# Nanobody mutations against a PPOX class F420-dependent enzyme

The target is a PPOX class F420-dependent enzyme from Actinomycetota.

Target sequence: MTLNPEVRRAFDSTALAHLATVLPDGSPHSIPLWVGTRGDHIVFLTGPQSRKARNLRRDPRVALSVAPADNPYQPVIVRGRVVEWIEGDAAWEIIDEISTKYIGQPYSREQDRVVLVVEAEHQTVGLT

Starting nanobody, numbered sequentially along the chain: QVQLQESGGGLVQAGGSLRLSCTTSGFEFKYHVVSWFRQAPGEEREFVGAIGFAGISTDYADSVKGRFTISRDNAKNTFYLQMNSLKTEDTAVYYCAAKRNIFTLRASEAGYDYWGQGTQVTVSS

Predicted starting complex, target first:
Amino acid sequence: MTLNPEVRRAFDSTALAHLATVLPDGSPHSIPLWVGTRGDHIVFLTGPQSRKARNLRRDPRVALSVAPADNPYQPVIVRGRVVEWIEGDAAWEIIDEISTKYIGQPYSREQDRVVLVVEAEHQTVGLT
Amino acid sequence: QVQLQESGGGLVQAGGSLRLSCTTSGFEFKYHVVSWFRQAPGEEREFVGAIGFAGISTDYADSVKGRFTISRDNAKNTFYLQMNSLKTEDTAVYYCAAKRNIFTLRASEAGYDYWGQGTQVTVSS
Repeated sequence: MTLNPEVRRAFDSTALAHLATVLPDGSPHSIPLWVGTRGDHIVFLTGPQSRKARNLRRDPRVALSVAPADNPYQPVIVRGRVVEWIEGDAAWEIIDEISTKYIGQPYSREQDRVVLVVEAEHQTVGLT
Repeated sequence: QVQLQESGGGLVQAGGSLRLSCTTSGFEFKYHVVSWFRQAPGEEREFVGAIGFAGISTDYADSVKGRFTISRDNAKNTFYLQMNSLKTEDTAVYYCAAKRNIFTLRASEAGYDYWGQGTQVTVSS
């Protein structure tokens, strides 16, 4: 699905995204994180054994929201699925790009990280 | 009814090129890692290459790196293998395959849910 320009702008900004995933008992889990885009996909990094990574291996459904700092009353909301799991050098290119966006420098290699790729299935702009 | 159908196989001279296609139906193509395998007579089926949905992740067997390129067209539920600089050692039946587990790019044969029937590629000297 092609990203709406406002959704792309929000996920390319320095605002944190809030990721929802599904726990083993079906209940929701939510965590703030760094995000970016690749083409029409939303991307994020995580530890491969994190709670969110374990949830997504079992159930790939996600919801993501961003409230831009300069316009918090026009948030963006995405529902979709993880469609790709990236490791190695390809992941670290994306990770460093995201890190540079948020903090101005590459990401530390002290711990293993992967990139998850989200395809948007539904996009919403603004409070309704 | 799941279907994977290979096409584009044939006879080609060493140094030549072929493009294989795999047309799919009956499953959610965009939620699968898709791969090519090949099997020479009397040998085990071996991995050739794989591509993730967004095309960001690819993996190739060492024997084909730099010569073969896998790609996918999600609008057509089709993926491809471009084979360049073909060698006689590339002679095999080529199979397309799909697996639901998107969290690994490469898996053993047993890790794939759906398989095509195969197409013969013969590289002559």

Every structure and every effect on binding described here is a computational prediction, with no measurement behind it.

## Ala54Ser

Ala54, in the nanobody's CDR2, rests against target His41 and makes a backbone hydrogen bond to target Glu84. With serine here, predicted affinity increases, and this candidate becomes the current lead. Ser54 keeps the backbone bond and adds a side-chain bond to Glu84. That probably outweighs several lost contacts, including its own with His41 and the backbone bond from binder Phe53.

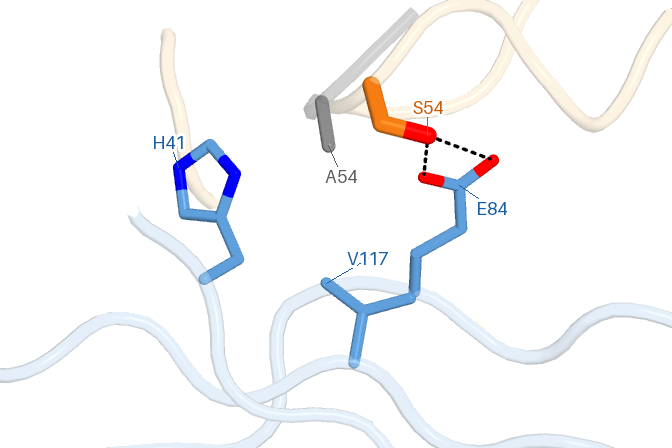
Ala54Ser beside target His41, Glu84 and Val117, with the old side chain gray, the new one orange and target residues blue. Only one of the repeated predictions is pictured each time, with dashes for its possible hydrogen bonds; the text counts only contacts that most of the models share.

## Phe53Tyr and Gly55Asn

In CDR2, Phe53 lies against target His41 and Val83, while Gly55 only grazes Glu84. The candidate with tyrosine and asparagine scores about level with the current lead, which stays. Tyr53 adds a hydrogen bond to His41, but Asn55 finds no lasting partner and binder Ser57 loses its backbone bond to Glu84. The gains and losses may simply cancel.

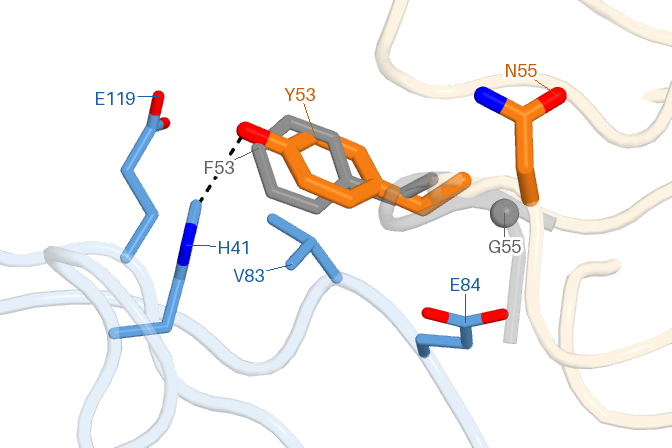
Phe53Tyr and Gly55Asn with target His41, Val83, Glu84 and Glu119.

## Tyr31Asp and Ile102Leu

Tyr31 in CDR1 covers target Arg81 and Val83 and hydrogen-bonds to Glu121, and Ile102 in CDR3 sits on Val83 and Glu84. Changing them to aspartate and leucine is expected to give a much weaker binder, so neither is kept. The nanobody cannot be placed reliably. Trading a ring for a negative charge near target glutamates is a plausible cause, though the leucine may contribute.

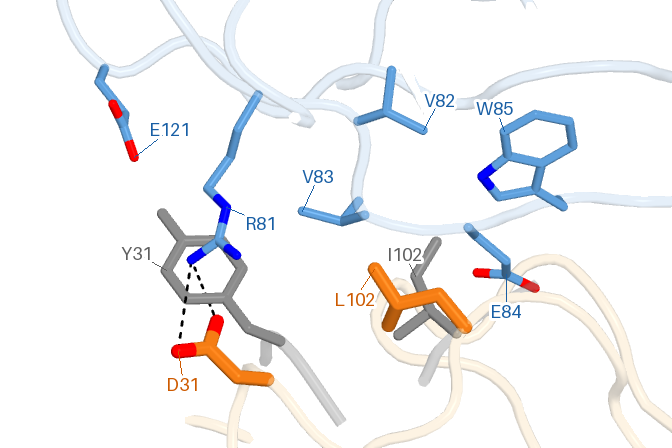
Tyr31Asp and Ile102Leu with target Arg81 through Trp85 and Glu121.

## Ile56Tyr

Ile56 in CDR2 makes a hydrophobic contact with target Ile86. The tyrosine candidate underperforms the current lead in silico and is dropped. Tyr56 still touches Ile86 and even gains a hydrogen bond to target Arg38, so the contacts do not explain the decline.

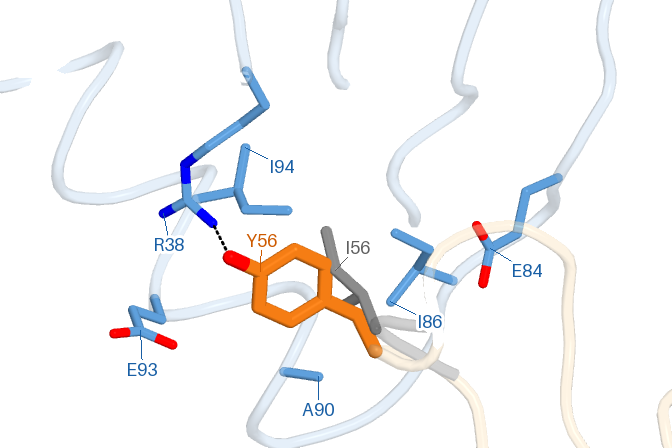
Ile56Tyr among target residues including Arg38, Glu84 and Ile86.

## Ser54Val

Ser54 holds target Glu84 through both its backbone and its hydroxyl. Valine leaves predicted affinity essentially unchanged, and serine stays. Val54 gives up the hydroxyl bond but touches target His41, while binder Gly55 and Ile56 gain backbone bonds to Glu84. The position seems to accept either polar or nonpolar side chains of modest size.

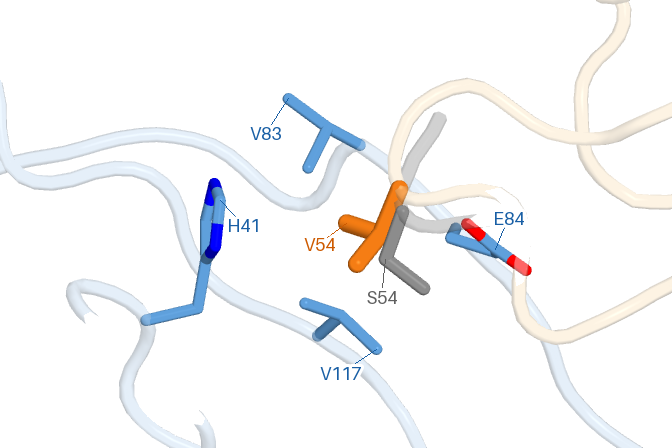
Ser54Val with target His41, Val83, Glu84 and Val117.

## Lys30Phe and Tyr31Glu

Lys30 in CDR1 forms a salt bridge with target Glu119, and its neighbor Tyr31 contacts target Arg81, Val83 and Glu121. With phenylalanine and glutamate in their places, the candidate scores below the current lead and is set aside. Phe30 takes over the packing against Arg81 and Val83, while Glu31 hardly reaches Arg81. Removing a positive charge and adding a negative one probably suits this glutamate-bearing patch poorly.

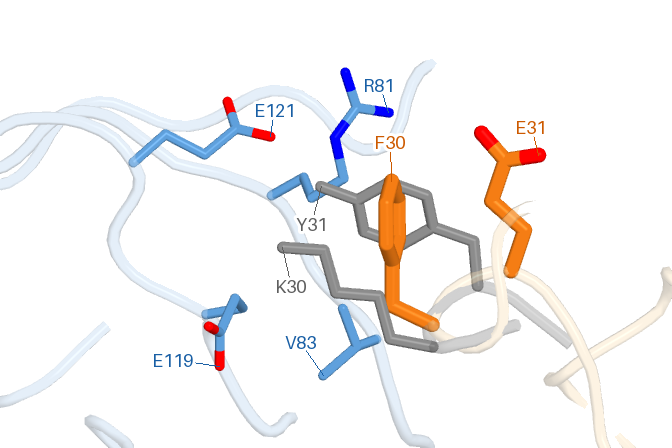
Lys30Phe and Tyr31Glu with target Arg81, Val83, Glu119 and Glu121.

## Tyr31His and Phe53Ser

Two binder aromatics shrink here: Tyr31, which contacts target Arg81, Val83 and Glu121, and Phe53, which leans on target His41 and Val83. The pair outperforms the current lead in silico, and both mutations carry forward. His31 stays against Arg81 and hydrogen-bonds to target Glu119, while Ser53 bonds to the backbone of Val83. Binder residues 54, 56 and 57 all gain packing, which suggests that CDR2 settles closer, although neither mutation can be credited alone.

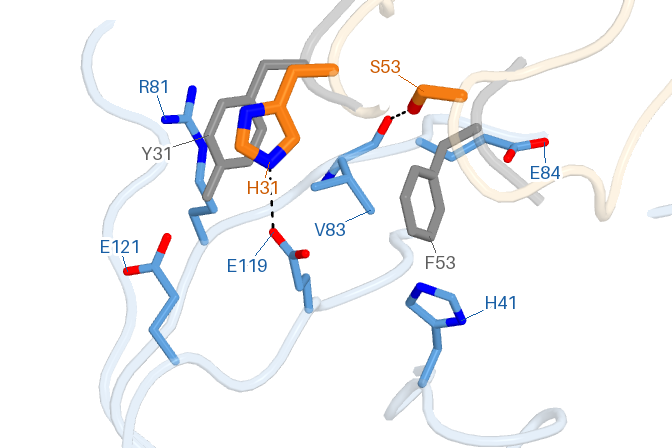
Tyr31His and Phe53Ser among target residues including His41, Arg81, Val83 and Glu119.

## Ile56Leu

Binder Ile56 now touches target Ile86 and Val117. Its isomer leucine is expected to make a stronger binder, and this candidate becomes the current lead. Leu56 retains both contacts, reaches target Arg38 and adds a backbone hydrogen bond to Glu84. Moving the branch one carbon outward probably lets the side chain fit this surface while the main chain approaches the target strand.

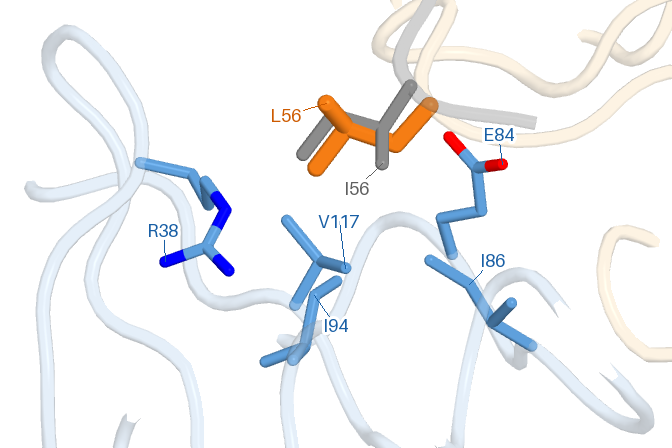
Ile56Leu with target Arg38, Glu84, Ile86, Ile94 and Val117.

## Ile102Tyr

Ile102 in CDR3 lies across target Val83 and Glu84. Predicted affinity decreases sharply with tyrosine, so isoleucine is retained. Tyr102 keeps only the Val83 contact, and binder Gly55 and Leu56 lose their backbone bonds to Glu84. The longer ring may shift the nanobody enough to loosen CDR2.

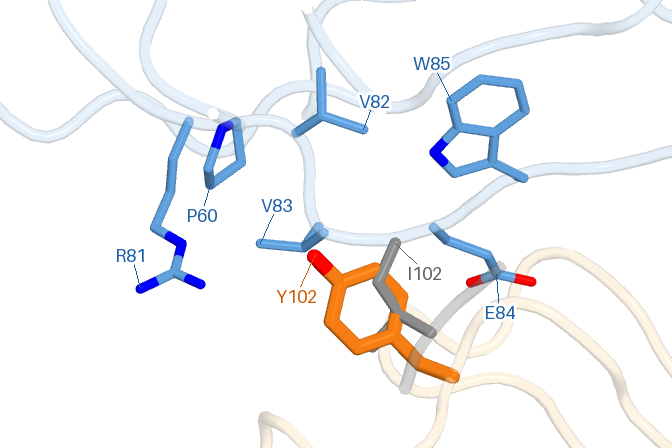
Ile102Tyr with target Pro60 and Arg81 through Trp85.

## Ser53Arg and Gly55Pro

Binder Ser53 touches target Val83 and bonds to its backbone, and Gly55 makes a backbone bond to target Glu84. The arginine and proline candidate scores far below the current lead and is discarded. No dependable binding pose emerges. Proline lacks an amide hydrogen and restricts the loop's shape, while arginine needs much more room than serine, so either could disrupt these bonds.

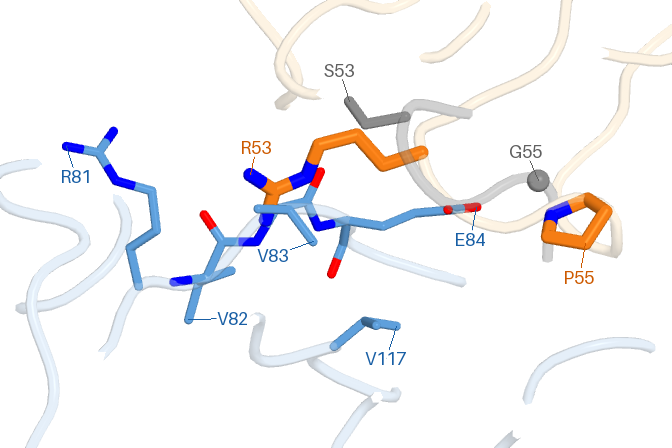
Ser53Arg and Gly55Pro laid onto the earlier design's pose, with target Arg81 through Glu84 and Val117.

## Ser54Ala and Phe103Trp

Binder Ser54 touches target His41 and hydrogen-bonds to Glu84, while Phe103 in CDR3 rests on target Arg57 and Trp85. Restoring alanine and introducing tryptophan increases predicted affinity, and both enter the current lead. Ala54 loses only the hydroxyl bond. Trp103 keeps the old contacts and adds target Leu56 and Val82, spanning helix and strand residues. The broader ring is the likelier source of the gain, but this candidate does not separate the two mutations.

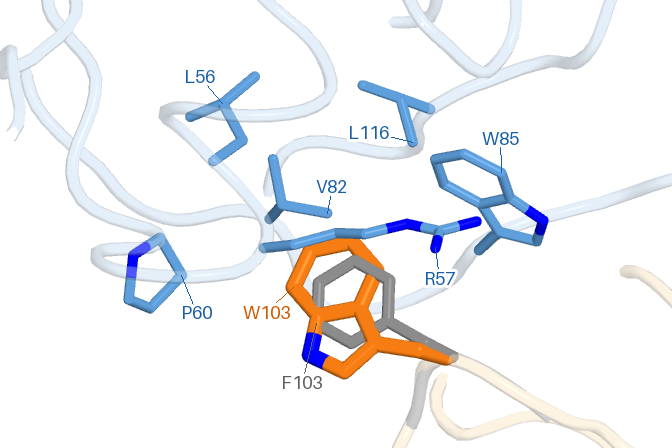
Phe103Trp with target Leu56, Arg57, Pro60, Val82, Trp85 and Leu116.

## Trp103Val

Binder Trp103 contacts target Leu56, Arg57, Val82 and Trp85. Cutting it back to valine gives a candidate that underperforms in silico, and tryptophan stays. Val103 reaches only Arg57 and Trp85, and binder Ser53 and Ile102 lose contacts with target Glu84. Hydrophobicity alone appears insufficient without the size to fill this site.

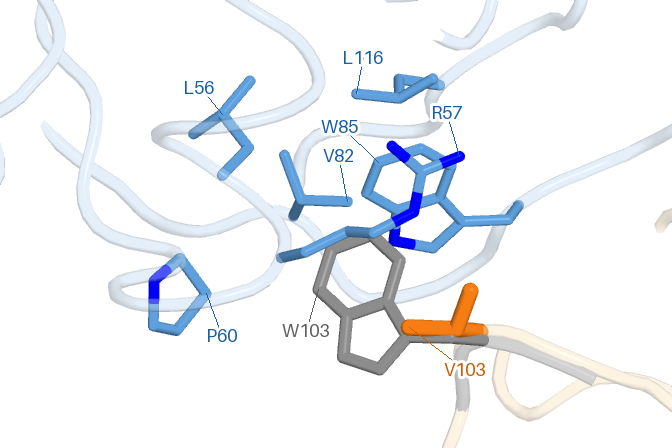
Trp103Val among target residues including Leu56, Arg57, Val82 and Trp85.

## Lys30His and Ser53Tyr

Binder Lys30 pairs with target Glu119, and Ser53 hydrogen-bonds to target Val83 and Glu84. With histidine and tyrosine, the candidate is expected to be a far weaker binder and is not kept. His30 makes no stable contact, and binder His31 loses its bond to Glu119. Tyr53 lies against Val83 and Glu119 without the serine's hydrogen bonds. Losing polar anchors in two loops at once probably accounts for the drop.

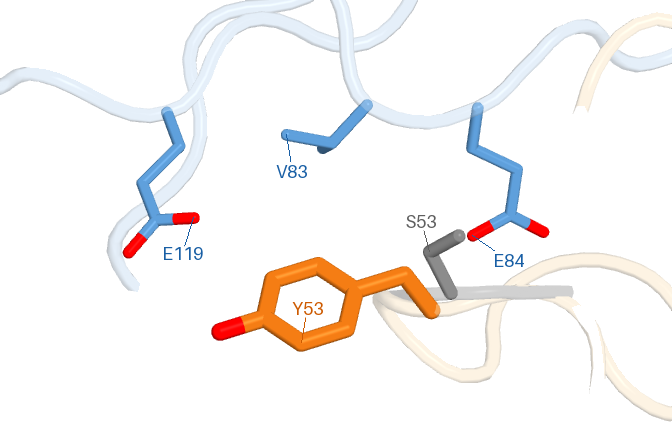
Ser53Tyr with target Val83, Glu84 and Glu119.

## Gly52Tyr and Ser57Asp

In CDR2, Gly52 just brushes target Glu84, while Ser57 bonds to it through backbone and side chain and touches target Ile86. Substituting tyrosine and aspartate lowers predicted affinity steeply, and the current lead stands. The pose is too uncertain to read contacts from. A ring may not fit where glycine sat, and aspartate would be expected to repel Glu84.

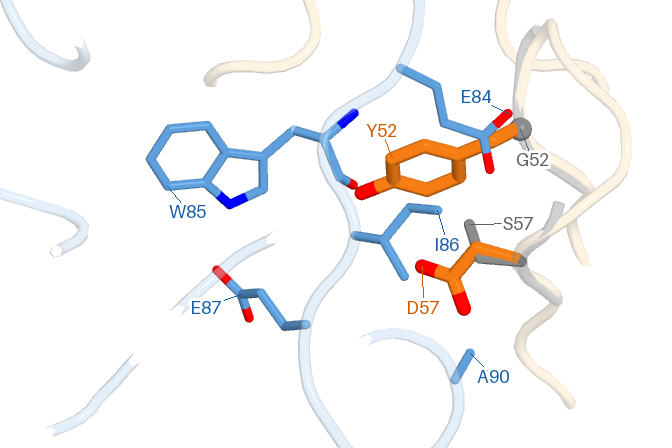
Gly52Tyr and Ser57Asp laid onto the earlier design's pose, with target Glu84 through Glu87 and Ala90.

## Gly52Leu and Ser57Asn

The same binder residues, Gly52 at the edge of target Glu84 and Ser57 bonded to it, become leucine and asparagine. This candidate scores far below the current lead and is dropped. It also lacks a reliable pose. Neither new residue is charged, so crowding or a distorted loop is a more likely cause than repulsion.

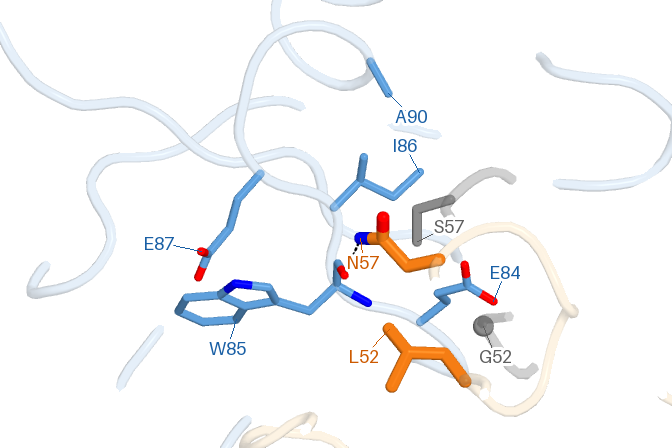
Gly52Leu and Ser57Asn with target Glu84 through Glu87 and Ala90.

## Gly52Asp

Binder Gly52, with its marginal contact to target Glu84, now changes alone. Aspartate underperforms heavily in silico, and glycine is retained. Again the nanobody has no well-defined placement. Repulsion from Glu84 may contribute, but the tyrosine and leucine candidates are also consistent with a broader need for glycine's small size or backbone freedom.

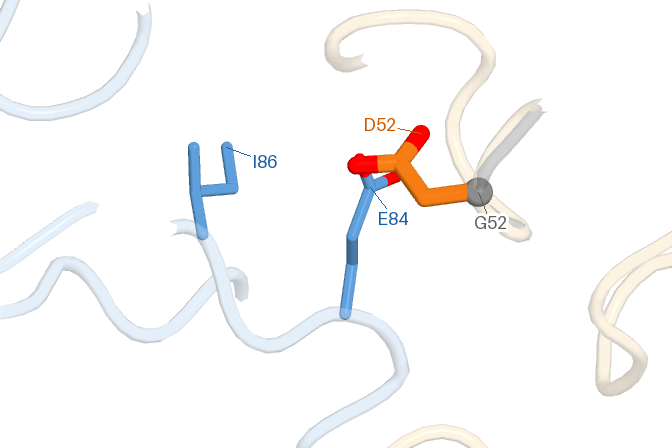
Gly52Asp laid onto the earlier design's pose, with target Glu84 and Ile86.

## Ser57Asn

Binder Ser57 touches target Ile86 and bonds to Glu84 through both hydroxyl and backbone. Asparagine alone decreases predicted affinity and is not adopted. Asn57 preserves the packing and backbone bond, but the side-chain bond disappears, as does the backbone bond from binder Ser53 to Glu84. Serine's short reach seems better matched to this glutamate. The decline is milder than with Gly52Leu included, which implicates the leucine in that larger loss.

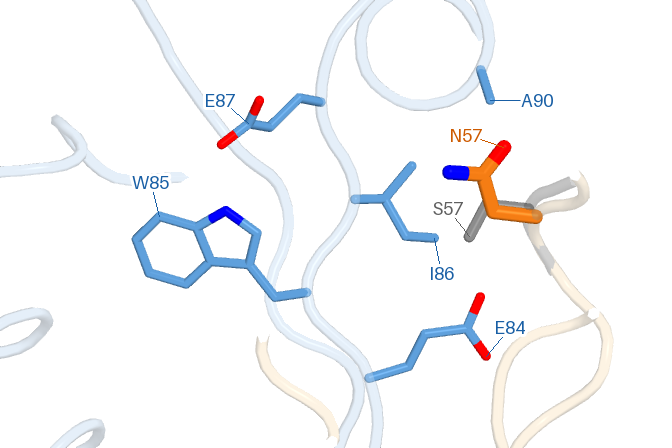
Ser57Asn with target Glu84 through Glu87 and Ala90.

## His31Asn and Trp103Ile

Binder His31 hydrogen-bonds to target Glu119, and Trp103 nestles against target Leu56, Arg57, Val82 and Trp85. Asparagine and isoleucine together are expected to give a much weaker binder, and neither is kept. Asn31 only skims target Val83 and Glu119, Ile103 holds just Arg57 and Trp85, and binder Ser53 and Ile102 also lose contacts. The fall exceeds that of Trp103Val, perhaps because CDR1 loosens along with CDR3.

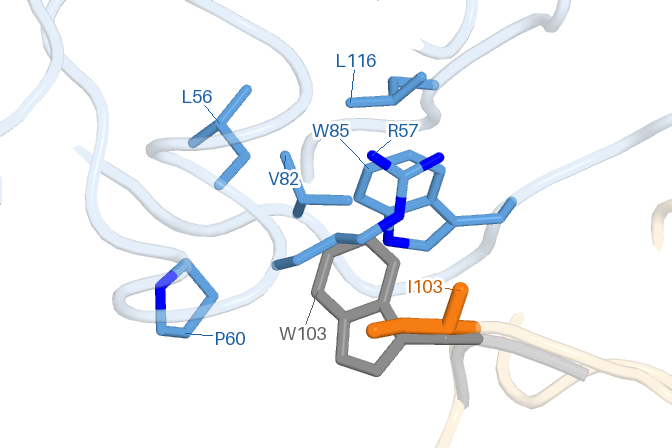
Trp103Ile among target residues including Leu56, Arg57, Val82 and Trp85.

## The resulting design and what the target favors

The best design of the series: QVQLQESGGGLVQAGGSLRLSCTTSGFEFKHHVVSWFRQAPGEEREFVGAIGSAGLSTDYADSVKGRFTISRDNAKNTFYLQMNSLKTEDTAVYYCAAKRNIWTLRASEAGYDYWGQGTQVTVSS

It differs from the start by Tyr31His, Phe53Ser, Ile56Leu and Phe103Trp, with position 54 back at alanine. It scores far above the starting nanobody, and its interface is predicted with confidence.

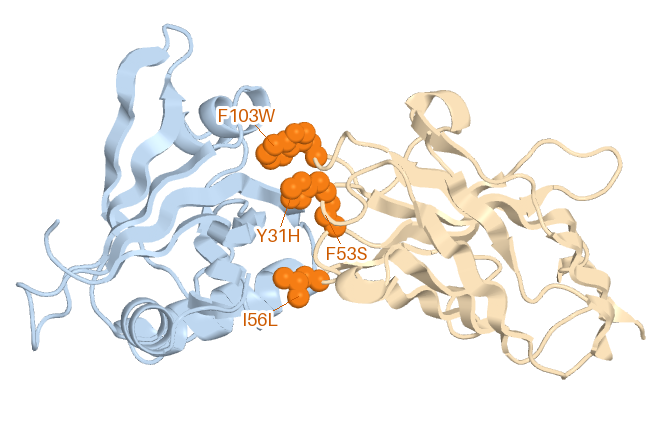
The whole final complex, with the target pale blue, the binder pale orange and the side chains that differ from the start as orange spheres.

The predictions favor a compact CDR2 gathered around target Glu84, with backbone hydrogen bonds from binder residues 53 through 57. That arrangement does best with glycine at 52 and 55, serine at 53 and 57, a small residue at 54, and leucine at 56 against target Arg38, Ile86 and Val117. In CDR1, they favor Lys30 and His31 as charged and polar partners for target Glu119. In CDR3, they favor Ile102 on the target strand and a large aromatic at 103, ideally tryptophan, reaching target Leu56, Arg57, Val82 and Trp85.

The predictions argue against adding a side chain at binder position 52, and against tyrosine at 56 or 102, asparagine at 57 and smaller aliphatic residues at 103. Acidic residues at 31 or 57, loss of Lys30, bulk at 53 and proline at 55 also look unfavorable, though that evidence comes only from paired mutations.